Substitutions in a nanobody directed at a Nocardioides DUF402 domain-containing protein

The starting nanobody covered a surface made mostly of strands on the target, a DUF402 domain-containing protein from Nocardioides. Aromatic side chains and methionines lined much of this surface, with acidic residues along one side. Every structure and binding effect described here was computed, and none was measured.

Target sequence: MSRRSAMMMEPGTRMTLMCYTDTHGYGWQHVDLFVHDASGHELDWVHWEVSGDGPEIADRVTSRVEPSLRRTSEWRHAVSASGMDYWTADASWEDA

Starting nanobody: QVQLQESGGGLVQAGGSLRLSCAVSGSTVSDYSMGWYRQAPGKQREFVASITRSGRTHYRDSVKGRFTISRDNAKNTVYLQMNSLKPEDTAVYYCNANLFTLGGGPTLEFYWGQGTQVTVSS

Co-folded model of the target and the binder:
Amino acid sequence: MSRRSAMMMEPGTRMTLMCYTDTHGYGWQHVDLFVHDASGHELDWVHWEVSGDGPEIADRVTSRVEPSLRRTSEWRHAVSASGMDYWTADASWEDA
Amino acid sequence: QVQLQESGGGLVQAGGSLRLSCAVSGSTVSDYSMGWYRQAPGKQREFVASITRSGRTHYRDSVKGRFTISRDNAKNTVYLQMNSLKPEDTAVYYCNANLFTLGGGPTLEFYWGQGTQVTVSS
Repeated sequence: MSRRSAMMMEPGTRMTLMCYTDTHGYGWQHVDLFVHDASGHELDWVHWEVSGDGPEIADRVTSRVEPSLRRTSEWRHAVSASGMDYWTADASWEDA
Repeated sequence: QVQLQESGGGLVQAGGSLRLSCAVSGSTVSDYSMGWYRQAPGKQREFVASITRSGRTHYRDSVKGRFTISRDNAKNTVYLQMNSLKPEDTAVYYCNANLFTLGGGPTLEFYWGQGTQVTVSS
């Protein structure tokens, strides 16, 4: 079942993809999809595992796992407070 | 500092039940999306269950109907009720907290506990 059908979509809803370098060696490499309302309140958080770090693998696995999900911006790099490299991008569901 | 402490692991026979607890200190559990993950030796850590800040729950397919995640804000604790346990559920179970904040500059908080061993004997 697609994660799309489980999500509530209101006007002004924002979806954000996130991926990481596993800098601290936790052994969990994943892509997140965060969903926020227009006020920035989190509505949902889902994720899927990937086989490696960074945006290229994130895009490849995401296209297989959620083929209706489209990244709609470039990946933007950031560093968390604990020194973990991560990237974010905007996303939207494609219409059928 | 935010700290997560898992408890409730142990040895149990197949078909049995355990309840794991993840006590949060240094912050308020309701500020985070919380999850349970597990790792067997030599394997990547894998998703088990999550409860979002809004209260939505998600489960790995292989545990649906057997495991239930819940949150008790008054006790600042997240639980994983594990029923109908199988030998393949044997792993170290980790609690995770995350908060991604949008706004003028996106920020990410991401915390792991130290884990609790669950061993299911056949």

Residues are numbered sequentially along each chain, not by an antibody scheme. The starting design served as the running best until a step improved on it.

1. The first step changed binder Thr107 to Ser, at a CDR3 position that only grazed target Tyr86. Predicted binding was essentially unchanged, and the substitution was not kept. Serine made the same marginal contact, suggesting that the threonine methyl group contributed little.

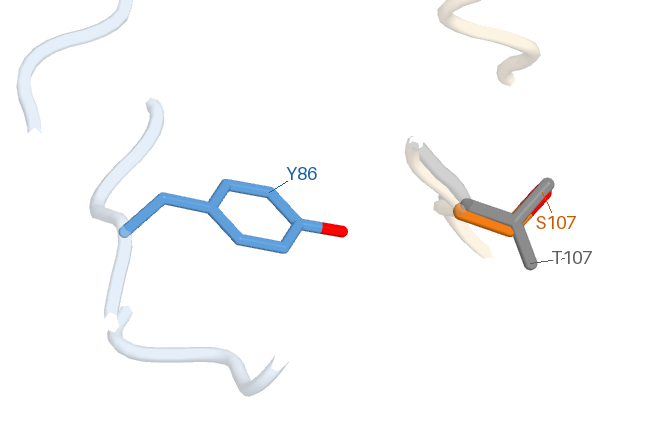
Thr107 to Ser beside target Tyr86, with the old side chain in gray, the new one in orange and the target in blue. In every panel, a dashed line is a polar contact in that particular model; the discussion ignores those that don't recur across predictions.

2. Binder Ser33, in CDR1, hydrogen-bonded to target Glu42 and packed against Trp45. Changing Ser33 to Leu was computed to be neutral, so serine stayed. Leucine kept the Trp45 contact but could not form the hydrogen bond, which was apparently dispensable or offset by small shifts elsewhere.

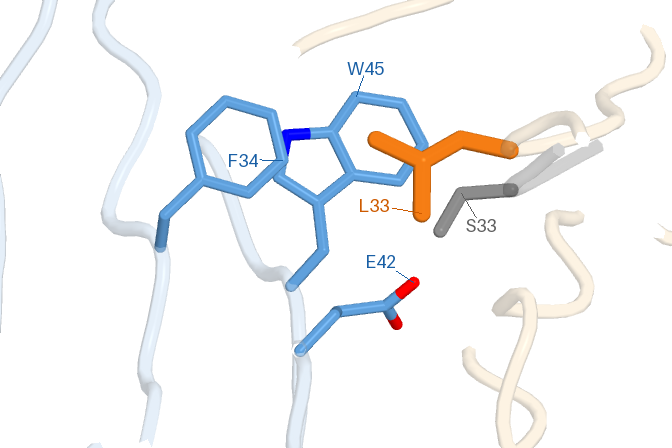
Ser33 to Leu, with target Phe34, Glu42 and Trp45.

3. Next came Asn98 to Asp, at a CDR3 residue resting on target Trp45. This was predicted to weaken binding greatly and was dropped. No reliable complex emerged, leaving no new contacts to inspect. Since the two side chains are nearly the same size, a negative charge in aromatic surroundings was the likely problem.

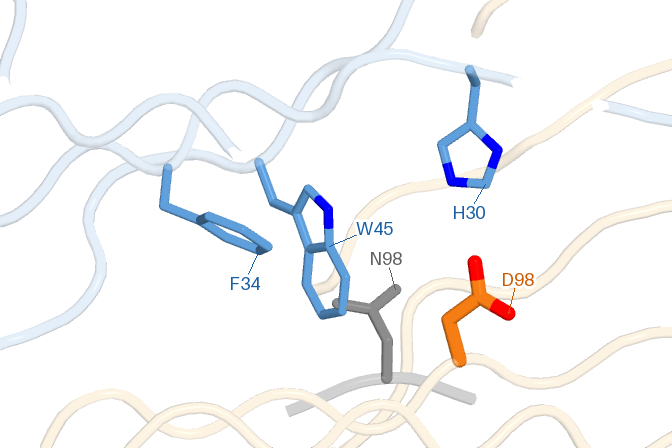
Asn98 to Asp, with target His30, Phe34 and Trp45.

4. This step paired His58 to Asp in CDR2 with Phe110 to Pro in CDR3. His58 had hydrogen-bonded to target Asp44 and touched Val46, while Phe110 lay against Trp28, His30 and Met84. The pair underperformed badly in silico and was discarded. The binder could not be placed with confidence. Repulsion from Asp44, lost aromatic packing or a proline-distorted backbone could each have been responsible.

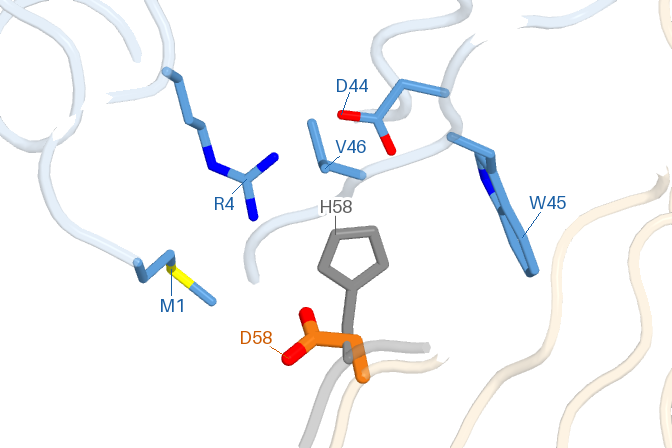
His58 to Asp, with target residues including Asp44, Trp45 and Val46.

5. Two CDR3 substitutions were combined, Leu102 to Tyr and Pro106 to Arg. The leucine had packed on target His36, and the proline backbone had hydrogen-bonded to Tyr86. The design performed about as well in silico as the running best and was not adopted. Tyr102 kept the His36 contact and added packing and a hydrogen bond with Arg14. Arg106 formed a salt bridge with target Asp90 but sat near the like-charged Arg76, so gains and costs may have canceled.

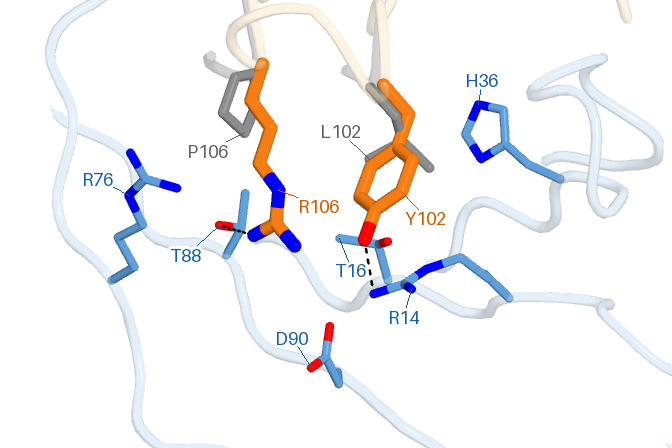
Leu102 to Tyr and Pro106 to Arg, with target Arg14, His36, Arg76 and Asp90 among the residues drawn.

6. Binder Arg53, in CDR2, lay against target Glu42 and hydrogen-bonded to it through the backbone. Changing Arg53 to Gly left predicted binding about level, and arginine was retained. Glycine had no consistent contact with the target, implying that the long basic side chain added little.

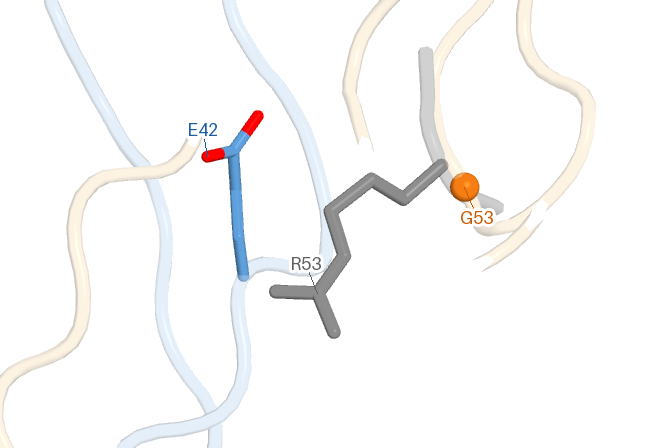
Arg53 to Gly beside target Glu42.

7. Binder Leu102, the CDR3 residue on target His36, was revisited with Leu102 to Pro alone. The substitution was computed to be favorable, and this design became the running best. Proline packed against both His36 and Arg14. Tyrosine had also reached Arg14, in a pair that brought no gain, so the benefit may have come from the proline ring holding the loop in a suitable shape.

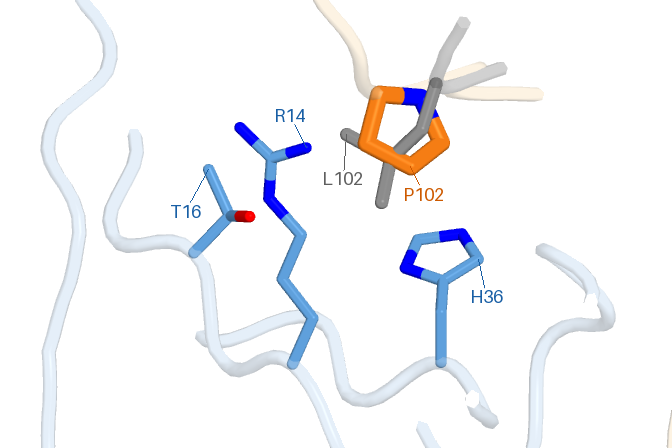
Leu102 to Pro, with target Arg14, Thr16 and His36.

8. On the Pro102 background, Arg53 to Lys was combined with Phe110 to Val. Arg53 had rested on target Glu42, and Phe110 on Trp28 and Met84. Binding was predicted to stay much the same, and neither was carried forward. Lysine barely reached Glu42 and valine kept only Met84, while binder Asn98 picked up target Phe34. A smaller hydrophobic side chain thus seemed tolerable at position 110.

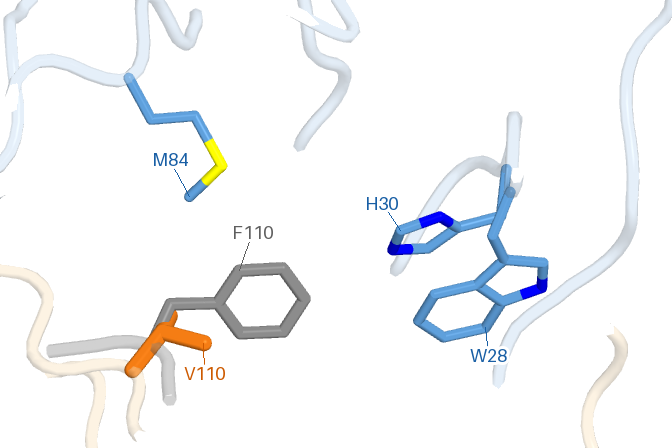
Phe110 to Val, with target Trp28, His30 and Met84.

9. The next substitution was Phe100 to Val in CDR3. The phenylalanine sat among target Thr16, Met18, Phe34, His36 and Thr88, and its backbone hydrogen-bonded to His36. Valine was computed to be strongly unfavorable and was rejected. Only the Met18 and Phe34 contacts survived, and binder Leu108 lost its backbone hydrogen bond to target Ala81. Valine was probably too short to fill the site and anchor the loop.

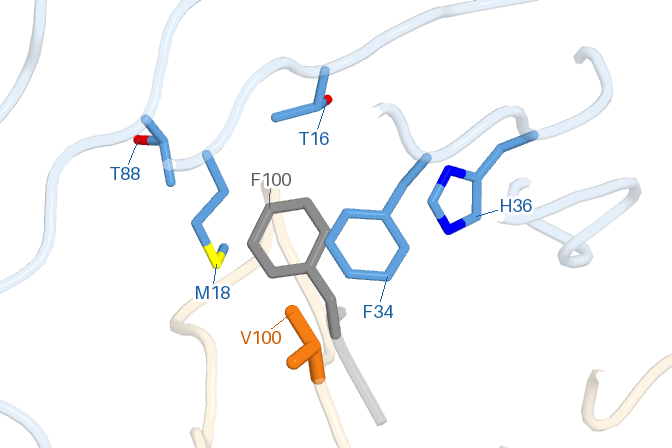
Phe100 to Val, with target Thr16, Met18, Phe34, His36 and Thr88.

10. Changing Pro102 to Ala replaced the binder ring that lay against target Arg14 and His36. The variant underperformed the running best in silico, so proline stayed. Alanine touched His36 and Gly40 but not Arg14. The backbone hydrogen bonds from binder Phe100 to His36 and from Leu108 to Ala81 also disappeared, consistent with proline organizing CDR3.

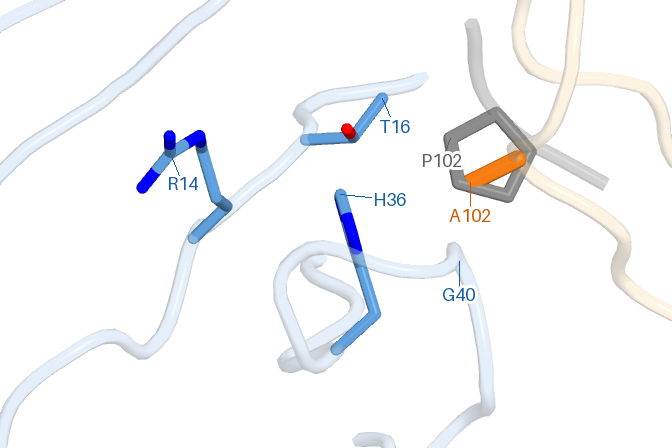
Pro102 to Ala, with target Arg14, Thr16, His36 and Gly40.

11. In CDR2, Thr52 to Ser removed a methyl group from a residue packed against target Asp44 and Trp45. It was predicted to strengthen binding and joined Pro102 in the running best. Serine touched only Trp45, and binder Ser54 let go of target Leu43. However, binder Ser50 gained a hydrogen bond to His47, Tyr37 gained one to Trp28, and Arg56 shifted its packing from Asp44 to Val46. The smaller residue may have let CDR2 settle better along the target strand.

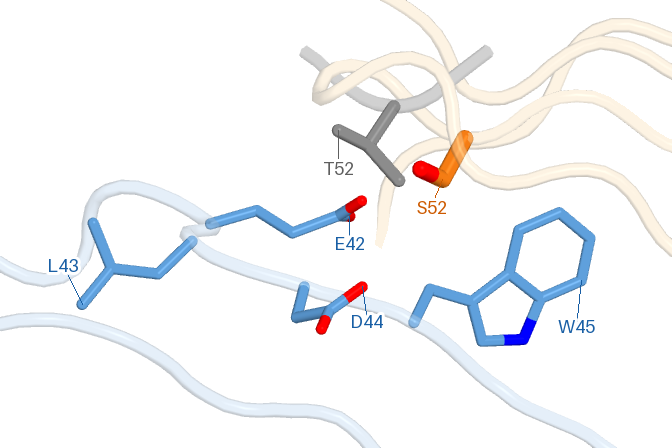
Thr52 to Ser, with target Glu42, Leu43, Asp44 and Trp45.

12. Binder Asn96, at the base of CDR3, only brushed target Trp28. Changing Asn96 to Met was computed to be unfavorable and was not kept. Methionine packed on both Trp28 and Trp45, and framework Arg45 gained contacts, but binder Ser52 left Trp45 and the new hydrogen bonds from Tyr37 and Ser50 were lost. The added bulk probably disturbed the fit reached in the previous step.

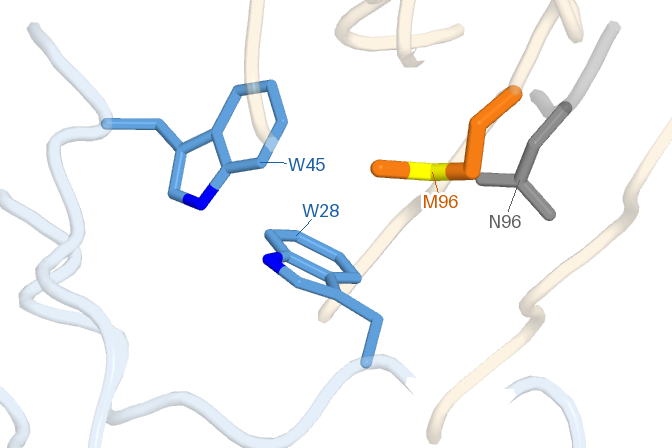
Asn96 to Met, with target Trp28 and Trp45.

13. Arg53 to Tyr and Phe110 to Trp were tried together. Binder Arg53 had touched target Glu42, and Phe110 now lay against Tyr26, Trp28 and Met84. A large loss of binding was predicted, and the running best stood. The prediction gave no trustworthy arrangement of the two proteins. Both positions had accepted smaller residues, so crowding by one of the new rings was plausible, though neither was tested alone.

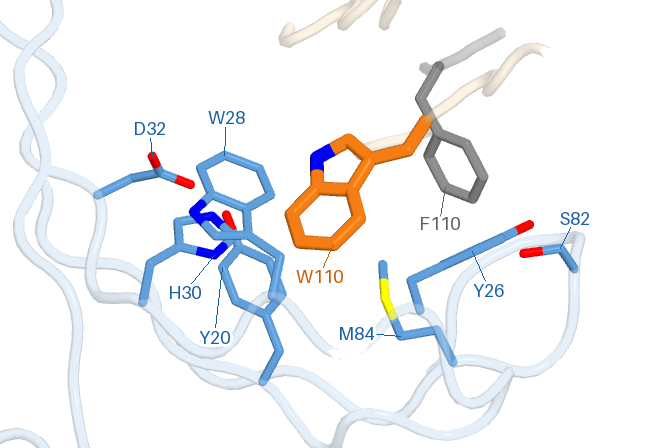
Phe110 to Trp, with target residues including Tyr26, Trp28, His30 and Met84.

14. This step made two CDR2 substitutions, Arg56 to Ile and His58 to Lys. Arg56 had formed a salt bridge with target Asp44 and packed on Val46, while His58 lay on Val46 and His47 and hydrogen-bonded to the His47 backbone. Together they underperformed by a wide margin in silico and were discarded. Isoleucine touched Asp44 without pairing its charge, and lysine scarcely reached Val46. Losing this hold on the strand likely outweighed a new salt bridge between binder Arg60 and target Glu49, though the two substitutions' shares could not be separated.

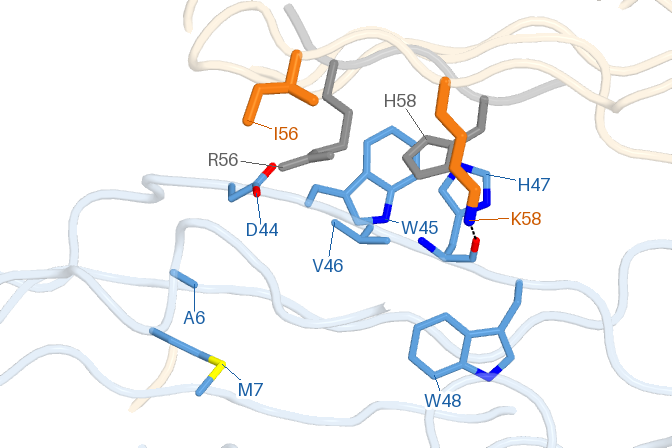
Arg56 to Ile and His58 to Lys, with target residues including Asp44, Val46 and His47.

15. Binder Asn98, by now only skimming target Trp45, was changed again, this time as Asn98 to Lys. Lysine was predicted to weaken binding, so asparagine remained. Yet it formed a salt bridge with target Asp32, hydrogen-bonded to Tyr20 and His30, and packed on Phe34 and Trp45. The same contacts from binder Tyr37, Ser50 and Ser52 were lost as with Met96. Burying a long charged side chain may have cost more than it returned, and the nearby Asp32 could also help explain the earlier aspartate result.

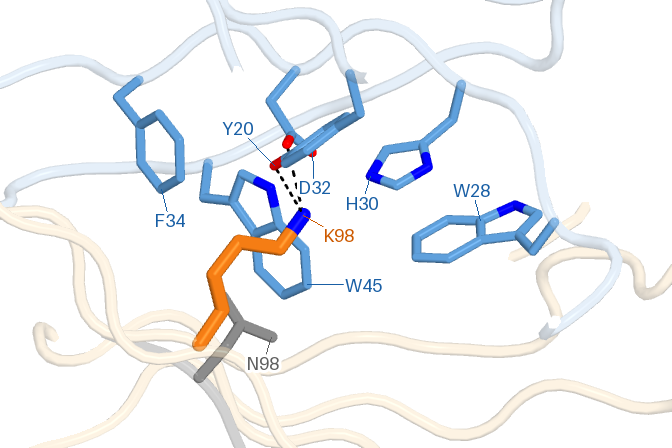
Asn98 to Lys, with target Tyr20, His30, Asp32, Phe34 and Trp45 among the residues drawn.

16. Ser33 to Asp in CDR1 was combined with Ile51 to Val in CDR2. Serine had hydrogen-bonded to target Glu42 and packed on Trp45, which isoleucine barely reached. The pair outperformed the running best in silico and was kept. Asp33 stayed on Trp45 but sat near the like-charged Glu42, and Val51 remained marginal. Binder Arg56 regained packing on Asp44, while Tyr37 lost its hydrogen bond to Trp28. These contacts did not explain the gain, and neither substitution could be credited alone.

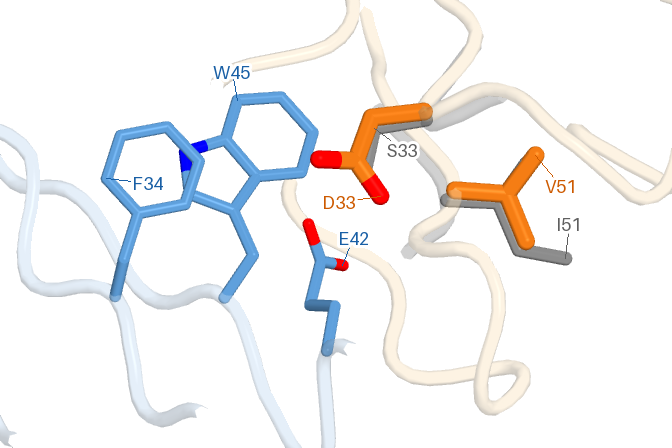
Ser33 to Asp and Ile51 to Val, with target Phe34, Glu42 and Trp45.

The best design overall carried Ser33 to Asp, Ile51 to Val, Thr52 to Ser and Leu102 to Pro. It far outperformed the starting nanobody in silico, with a confidently modelled interface.

Final nanobody: QVQLQESGGGLVQAGGSLRLSCAVSGSTVSDYDMGWYRQAPGKQREFVASVSRSGRTHYRDSVKGRFTISRDNAKNTVYLQMNSLKPEDTAVYYCNANLFTPGGGPTLEFYWGQGTQVTVSS

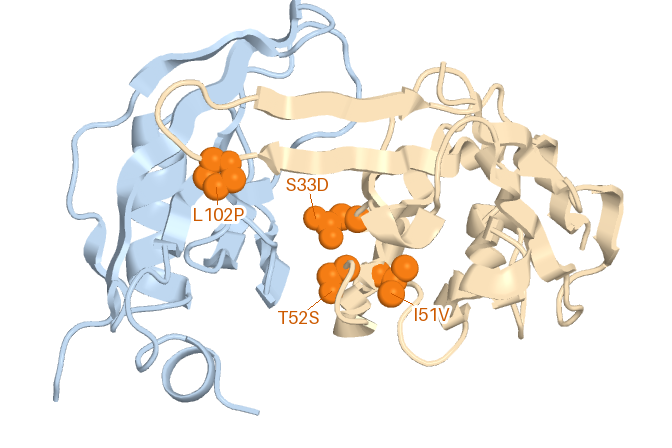
The final complex, with the target in pale blue, the binder in pale orange and the substituted side chains as orange spheres.

Against this target, the predictions favored a large aromatic side chain at binder position 100, filling the site formed by target Thr16, Met18, Phe34, His36 and Thr88, with a rigid proline nearby at 102. Binder Leu108, Phe110 and Trp112 extended the hydrophobic cover across target Met18, Tyr86, Met84, Tyr26 and Trp28, although 110 tolerated valine. Along the strand from target Asp44 to His47, the favored arrangement was a small serine at binder position 52, Ser50 hydrogen-bonding to His47, and Arg56 and His58 left in place to pair with Asp44 and the His47 backbone. Positions 33, 53 and 107 appeared more forgiving.

The predictions argued against valine at 100, alanine at 102, methionine at 96 and either charge at 98, where neutral asparagine did best. Proline or tryptophan at 110 and replacements at 56 or 58 also called for caution, although these were tried only in pairs. Extra contacts did not help when they came with losses elsewhere in the modelled interface.